Side-chain substitutions in a minibinder against a putative pterin-4-alpha-carbinolamine dehydratase

The target was a putative pterin-4-alpha-carbinolamine dehydratase from Flavobacteriales, possibly a single domain of the full protein. The site comprised a helix near its N terminus, the following loop and adjoining strand residues.

Target sequence: MRKKLDDSQIIESLSRLTLDWVLEDGFLKKSFKFKNFDNAIKFIKKVSVKCEEINHHPKWTNIYNTIDIELNTHDINGISELDFKLSEYMNITYNEVESD

Starting 79-residue minibinder: DDGLTPEQRATRRRVRSVLQRILRMVHIMFRHHGVDPAPFDARYDAIDWEELFASEAASQRTRRELLVAALRMTERAAQ

This is the structural model for those sequences.
Amino acid sequence: MRKKLDDSQIIESLSRLTLDWVLEDGFLKKSFKFKNFDNAIKFIKKVSVKCEEINHHPKWTNIYNTIDIELNTHDINGISELDFKLSEYMNITYNEVESD
Amino acid sequence: DDGLTPEQRATRRRVRSVLQRILRMVHIMFRHHGVDPAPFDARYDAIDWEELFASEAASQRTRRELLVAALRMTERAAQ
């Protein structure tokens, strides 16, 4: 369900995420750093499957072993539960890729 | 020199940056809801940064406590 979260809902959800996730300029943001480029690409591939499954896609920038993530729900001009669902999946995927 | 390794210094910068961004976000929310930020700012200024930098767990706990405090203050203002 794509419902725009209010400030209290955003803060509550953000409090359950790991340290590096912040809300800034209307985006839920985190930067991921990997051991190498191969792992950054593995992360993109795994997360892309989830993005297609839920029909929700990030703004992301990859430079070598770093991926900067920006999440929002454009059609409601805000943050939705889908943004937080994807952020949690990204955290899980990062740990899987980096754990070898 | 503070006796920290380059890795420890980078971690300090990252954590400080994250918490400063949390502070800015909370202030925007407080402005939208007419909440006086002074009690929150006092809590933020009282952070023991040396203890906070001692571990990832301490940093995460402080972040959560700040967010929960902001949430409670906003909820009280709405009552």
């Amino acid at each position: 369900m794509r419902k725009k979260l209010d400030d209290s809902q955003i803060i509550e959800s953000l409090s359950r995420l790991t340290l590096d996730w912040v809300l800034e300029d209307g985006f839920l943001k985190k930067s991921f750093k990997f051991k190498n480029f191969d792992n950054a690409i593995k992360f993109i591939k795994k997360v892309s499957v989830k993005c297609e499954e839920i029909n929700h896609h990030p703004k992301w920038t990859n430079i070598y072993n770093t991926i900067d993530i920006e999440l929002n729900t454009h059609d409601i001009n805000g943050i939705s539960e889908l943004d937080f669902k994807l952020s949690e999946y990204m955290n899980i995927t990062y740990n899987e890729v980096e754990s070898d | 020199d503070d006796g920290l390794t380059p890795e420890q210094r980078a971690t300090r910068r990252r954590v400080r940056s994250v918490l400063q961004r949390i502070l800015r976000m909370v202030h925007i929310m407080f402005r939208h809801h007419g909440v006086d930020p002074a009690p929150f700012d006092a809590r933020y200024d009282a952070i023991d940064w040396e203890e906070l930098f001692a571990s990832e767990a301490a940093s995460q706990r402080t972040r959560r406590e700040l967010l929960v405090a902001a949430l409670r203050m906003t909820e009280r203002a709405a009552q």

The binder faced the site with helices 1 and 4, meeting the target's helix from D7 to S15, its loop from L17 to W21 and its strand from V22 to E24. All structures and effects described here were computed, and none was confirmed by experiment. Each variant was made from, and compared with, the best design so far, called the incumbent. Residues belong to the binder unless assigned to the target.

1. R63->L replaced a helix 4 arginine that hydrogen-bonded to the backbone of target L14, L17, L19 and W21. The calculation strongly disfavored it. No reliable binding pose emerged, probably because leucine cannot donate the hydrogen bonds with which the guanidinium group had held the loop.

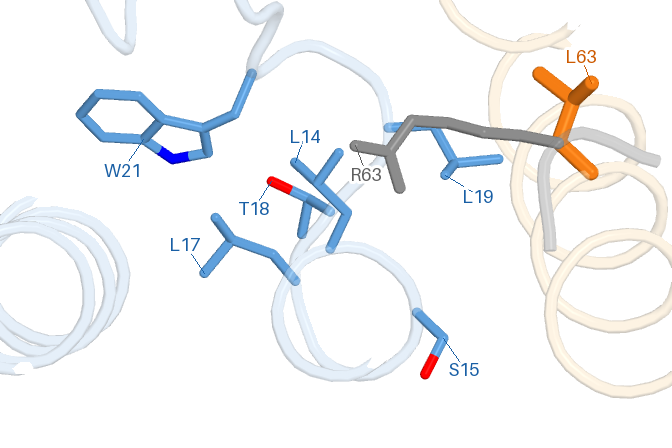
R63->L near target L14, L17, L19 and W21, with the old side chain gray, the new one orange and target residues blue. Throughout, dashed lines are the polar contacts of just the one model drawn; the text counts only contacts that most of the models share.

2. H32->R changed a helix 1 histidine that grazed target D7, and M73->A a helix 4 residue without persistent target contact. The pair was expected to enhance affinity greatly and became the incumbent. R32 lay against target D7 in a salt bridge, while A73 stayed out of contact. The new charge pair was a plausible cause, although neither substitution was tested alone.

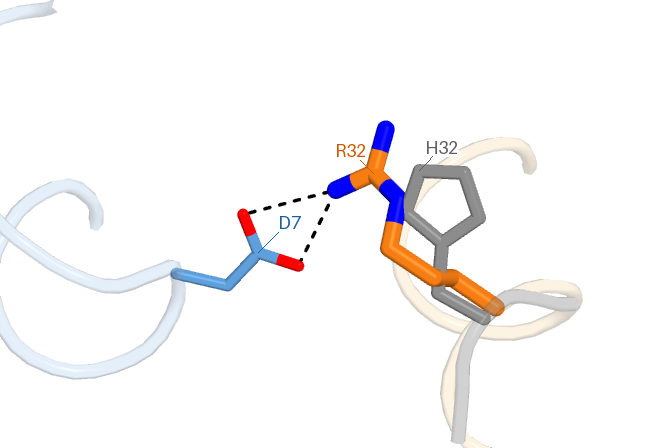
H32->R beside target D7.

3. In helix 1, R21->Y removed an arginine that rested on target V22 and formed a salt bridge with target E24. A large reduction in affinity was expected. The binder could not be placed with confidence, suggesting that a neutral ring was a poor substitute for a flexible cation beside this acidic strand.

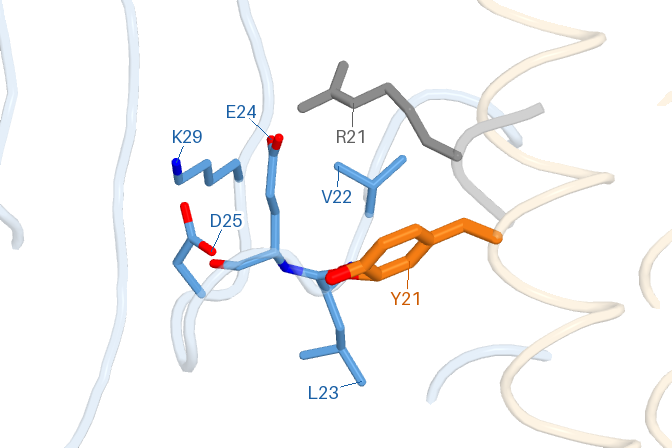
R21->Y with target V22, E24 and K29.

4. R14->K and M25->L altered two helix 1 residues, the first salt-bridged to target D20 and the second nestled against target L14 and L23. Though conservative, the combination was heavily disfavored. K14 kept the bridge, L25 touched target I11 and L23 but not L14, and binder V18 exchanged its contact with target D20 for one with target V22. Branched leucine may have fitted less well than methionine, but the lysine could also have contributed.

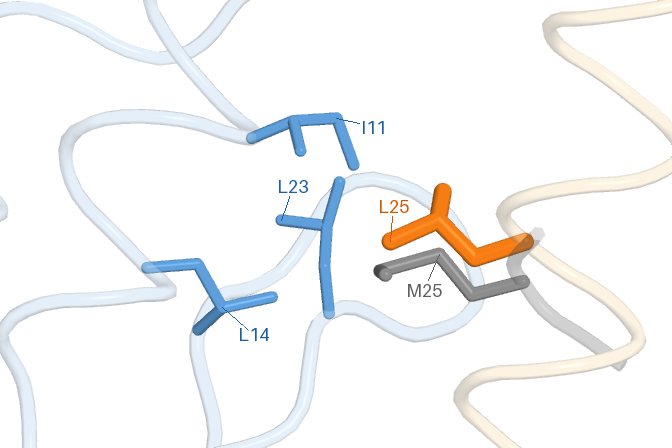
M25->L among target I11, L14 and L23.

5. R21->E reversed the charge next to target V22 and E24, while Q60->S shortened a helix 4 residue that touched target L19 and hydrogen-bonded to its backbone. This variant was expected to reduce affinity sharply. It gave no dependable pose. Repulsion from target E24 was a reasonable explanation, perhaps compounded by serine's shorter reach.

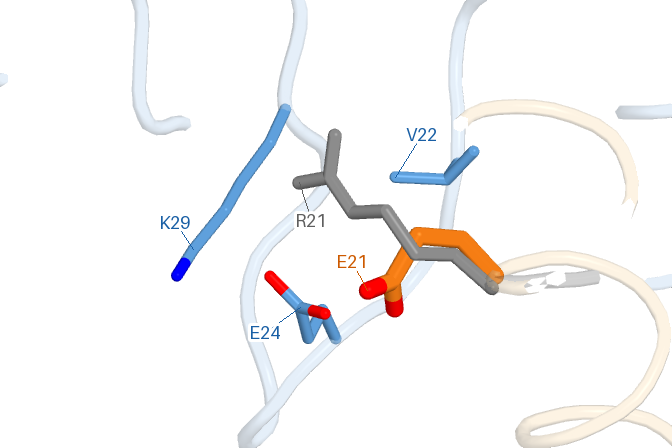
R21->E, superposed on the incumbent's pose, near target V22, E24 and K29.

6. L67->P replaced a helix 4 leucine lying against target L14 and S15. The calculation disfavored it by a wide margin, and the arrangement of the complex became uncertain. Proline lacks the amide hydrogen needed within a helix, so it may have distorted helix 4 as well as removing nonpolar contact.

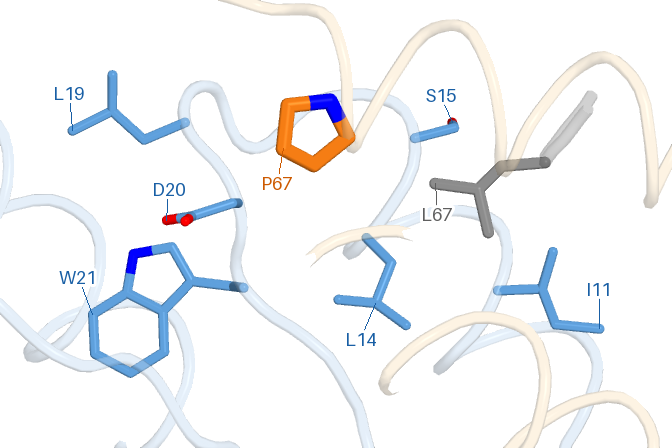
L67->P, overlaid on the incumbent's pose, with target I11, L14 and S15.

7. Q60->E acidified the glutamine bonded to the backbone of target L19, and A70->I enlarged a helix 4 alanine that had no consistent target contact. Together they were expected to reduce affinity substantially. No trustworthy pose was obtained. Glutamate might have been repelled by target D20, or isoleucine might have crowded the interface.

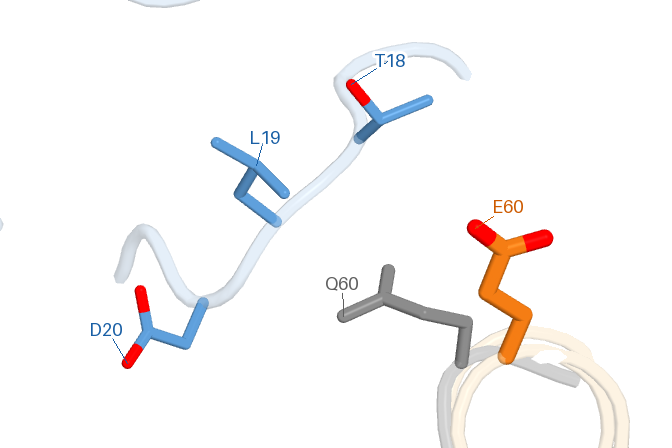
Q60->E, placed on the incumbent's pose, near target T18, L19 and D20.

8. R32->G removed the side chain paired with target D7, and L71->M changed a helix 4 leucine touching target S8 and E12. The result was strongly disfavored. G32 made no lasting contact, while M71 met target I11 and E12. Loss of the salt bridge and glycine's low helix propensity were likely factors, though their effect was not isolated.

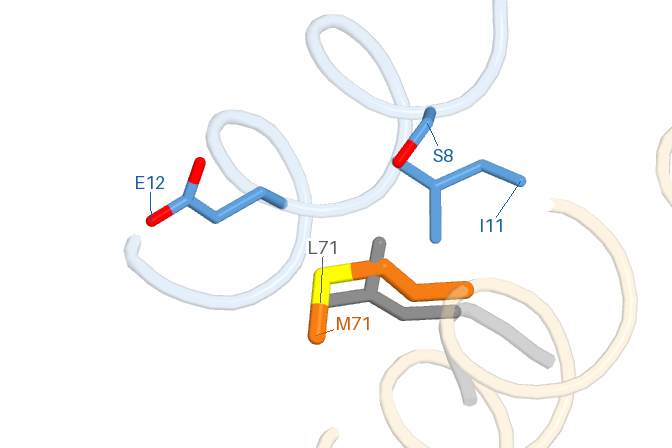
L71->M with target S8, I11 and E12.

9. I22->L exchanged a helix 1 residue that only brushed target V22 for its isomer. Predicted affinity was essentially unchanged, and the incumbent stayed. L22 had no stable target contact, and binder R64 gained a hydrogen bond to the backbone of target S15. This peripheral position apparently accepted either shape.

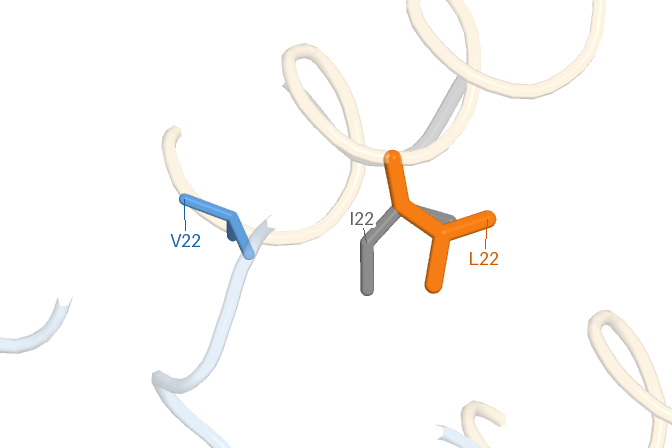
I22->L beside target V22.

10. R14->M put a neutral chain in place of the arginine paired with target D20. The substitution was expected to reduce affinity. M14 made only glancing contact with target L19 and D20, which suggested that a long side chain needed a positive charge to be useful here.

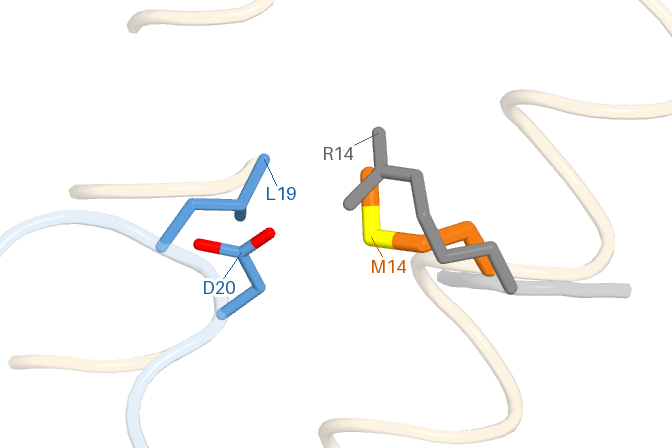
R14->M near target L19 and D20.

11. M29->H replaced a helix 1 methionine set against target D7 and I11, and E75->H a helix 4 glutamate with no regular target partner. The calculation strongly disfavored the pair and settled on no clear pose. A polar ring may have suited target I11 poorly, although an effect of H75 could not be excluded.

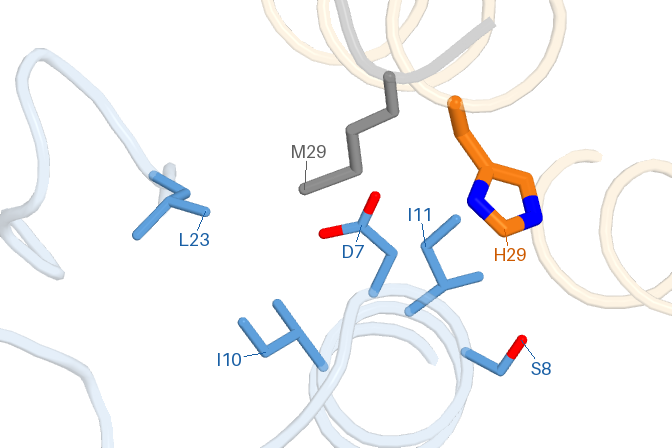
M29->H with target D7, I10 and I11.

12. M25->W enlarged the residue contacting target L14 and L23, while L71->I reshaped the one contacting target S8 and E12. Affinity was expected to fall steeply. W25 touched target I10, I11 and L23, and binder I71 touched target I11 and E12. As in variant 4, position 25 lost target L14, a possible cause that was again confounded by a second substitution.

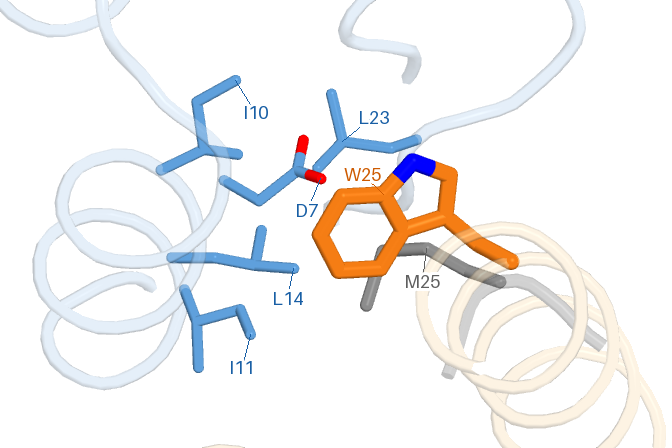
M25->W among target I10, I11, L14 and L23.

13. L71->Q introduced a polar amide where leucine met target S8 and E12. The calculation showed no real preference, so leucine was retained. Q71 contacted target I11 and E12, just as methionine and isoleucine had. This tolerance hinted that the losses in variants 8 and 12 arose mainly at positions 32 and 25.

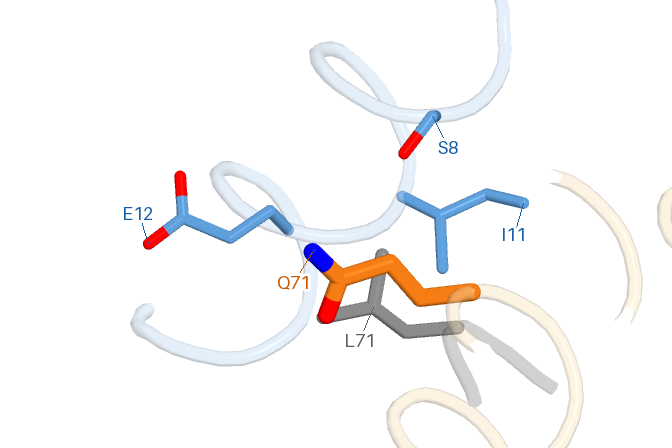
L71->Q with target S8, I11 and E12.

14. R21->Y, at the contact with target V22 and E24, was combined with R64->Q, at a helix 4 position that skimmed target S15. This variant was markedly disfavored and lacked a credible pose. The tyrosine alone had done as much in variant 3, so little could be inferred about Q64.

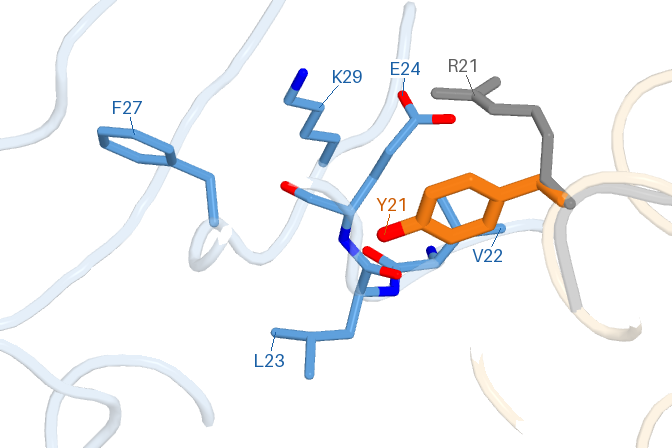
R21->Y, superposed on the incumbent's pose, near target V22, E24 and K29.

15. R63->K and R64->L replaced the arginine bonded to the target's loop backbone and its neighbor, which lightly touched target S15. A large loss of affinity was expected. The complex could not be modelled reliably. Lysine kept the charge but probably could not reproduce arginine's planar spread of hydrogen-bond donors; the role of L64 remained unresolved.

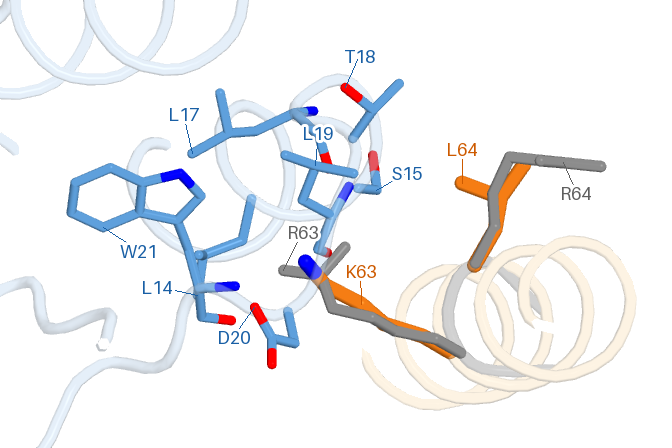
R63->K and R64->L, overlaid on the incumbent's pose, with target L14, S15, L17, L19 and W21.

16. S59->Y placed an aromatic side chain on helix 4, where serine made no sustained target contact in the incumbent. It was favored by the calculation and carried forward. Y59 lay against target D20 and hydrogen-bonded to it, and binder R14 added close contact with the same aspartate. Tyrosine's reach seemed to outweigh any repulsion from binder E56, now also near target D20.

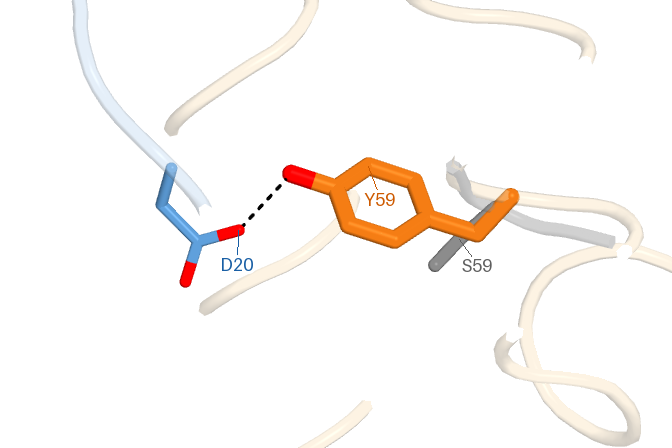
S59->Y beside target D20.

17. R63->L was applied to the new incumbent, whose arginine still bonded to the backbone of target L14, L17, L19 and W21. It was expected to reduce affinity, though less severely than in variant 1. L63 only grazed target T18, L19 and D20. Binder I22 met target V22, binder R21 approached the like-charged target K29, and binder E56 was no longer near target D20. The substitutions accumulated since the start may have preserved the pose without replacing the lost bonds.

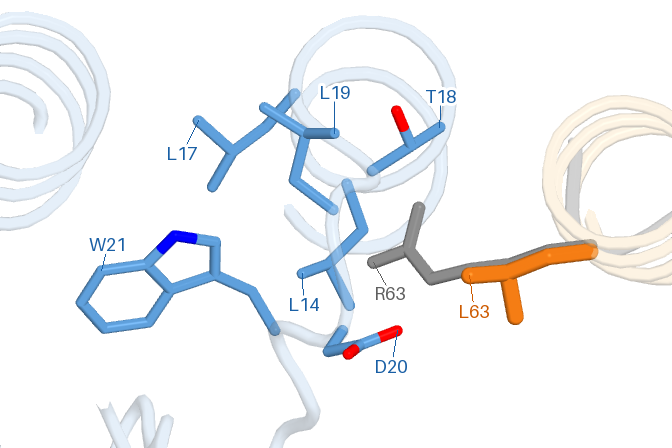
R63->L with target L14 and target loop residues L17 to W21.

18. H33->S shortened a helix 1 histidine that touched and hydrogen-bonded to target D7. Expected affinity stayed about level, and the incumbent was kept. S33 did not engage the target, while binder M29 gained contact with target I10. Binder Q60 lost its bond to target L19, and binder R32 lost its packing against target D7. The R32 salt bridge survived, perhaps making the histidine dispensable.

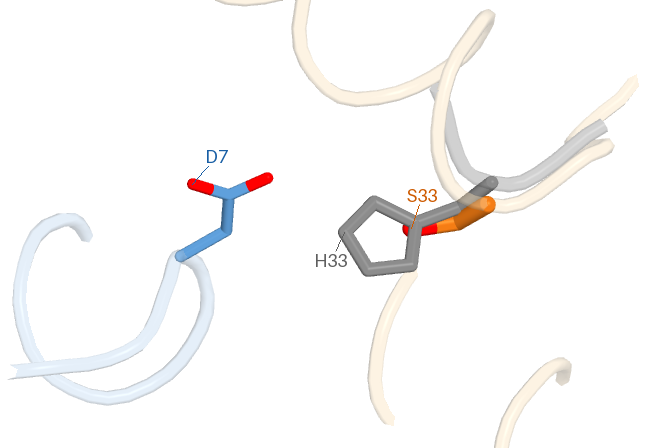
H33->S beside target D7.

19. L67->R introduced a charge where leucine sat against target I11, L14 and S15. The calculation disfavored it heavily. R67 kept contact with target L14 and S15 and bonded to the backbone of target W21, but lost target I11. Binder R63 lost its bonds to target L14 and L17, and binder Q60 its bond to target L19. The added arginine probably disturbed R63 while giving up nonpolar contact.

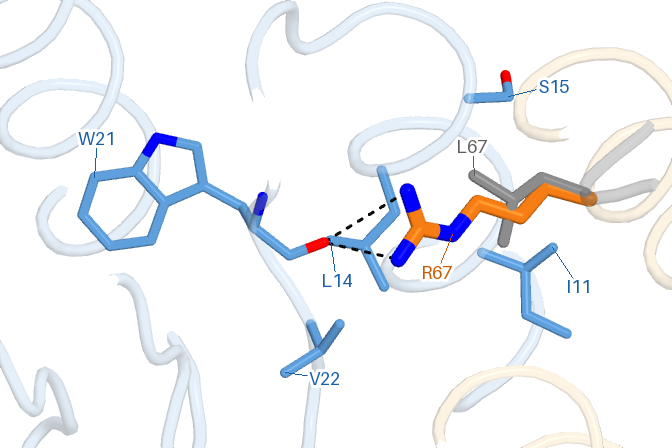
L67->R with target I11, L14, S15 and W21.

The best design overall was variant 16, which carried H32->R, S59->Y and M73->A. It had a confidently predicted interface and was strongly favored over the starting design.

Final sequence: DDGLTPEQRATRRRVRSVLQRILRMVHIMFRRHGVDPAPFDARYDAIDWEELFASEAAYQRTRRELLVAALRATERAAQ

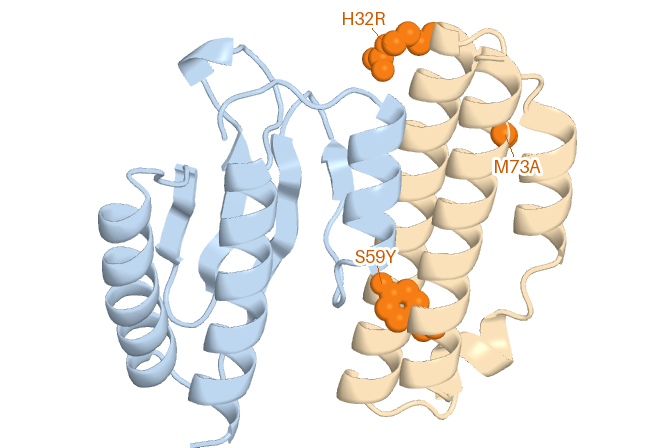
The final complex, with the target pale blue, the binder pale orange and the side chains from H32->R, S59->Y and M73->A as orange spheres.

The predictions favored a binder that held the target's loop by its backbone, covered its nonpolar patch and met the surrounding acids with cations or hydrogen-bond donors. Single substitutions gave the clearest support to arginine at 63 for the loop backbone, arginine at 21 for target V22 and E24, and leucine at 67 against target I11 and L14. Target D20 was best served by a positive charge at 14 and tyrosine at 59. Paired substitutions suggested, less firmly, flexible methionines at 25 and 29 over target I11, L14 and L23, arginine at 32 opposite target D7, and glutamine at 60 beside target L19.

Leucine at 22, serine at 33 and glutamine at 71 were tolerated without predicted gain. The calculations argued against neutral replacements for the arginines at 14, 21 and 63 and against proline or arginine at 67. More tentatively, they also disfavored acids at 21 or 60, lysine at 63, glycine at 32, histidine at 29, and branched or bulky side chains at 25.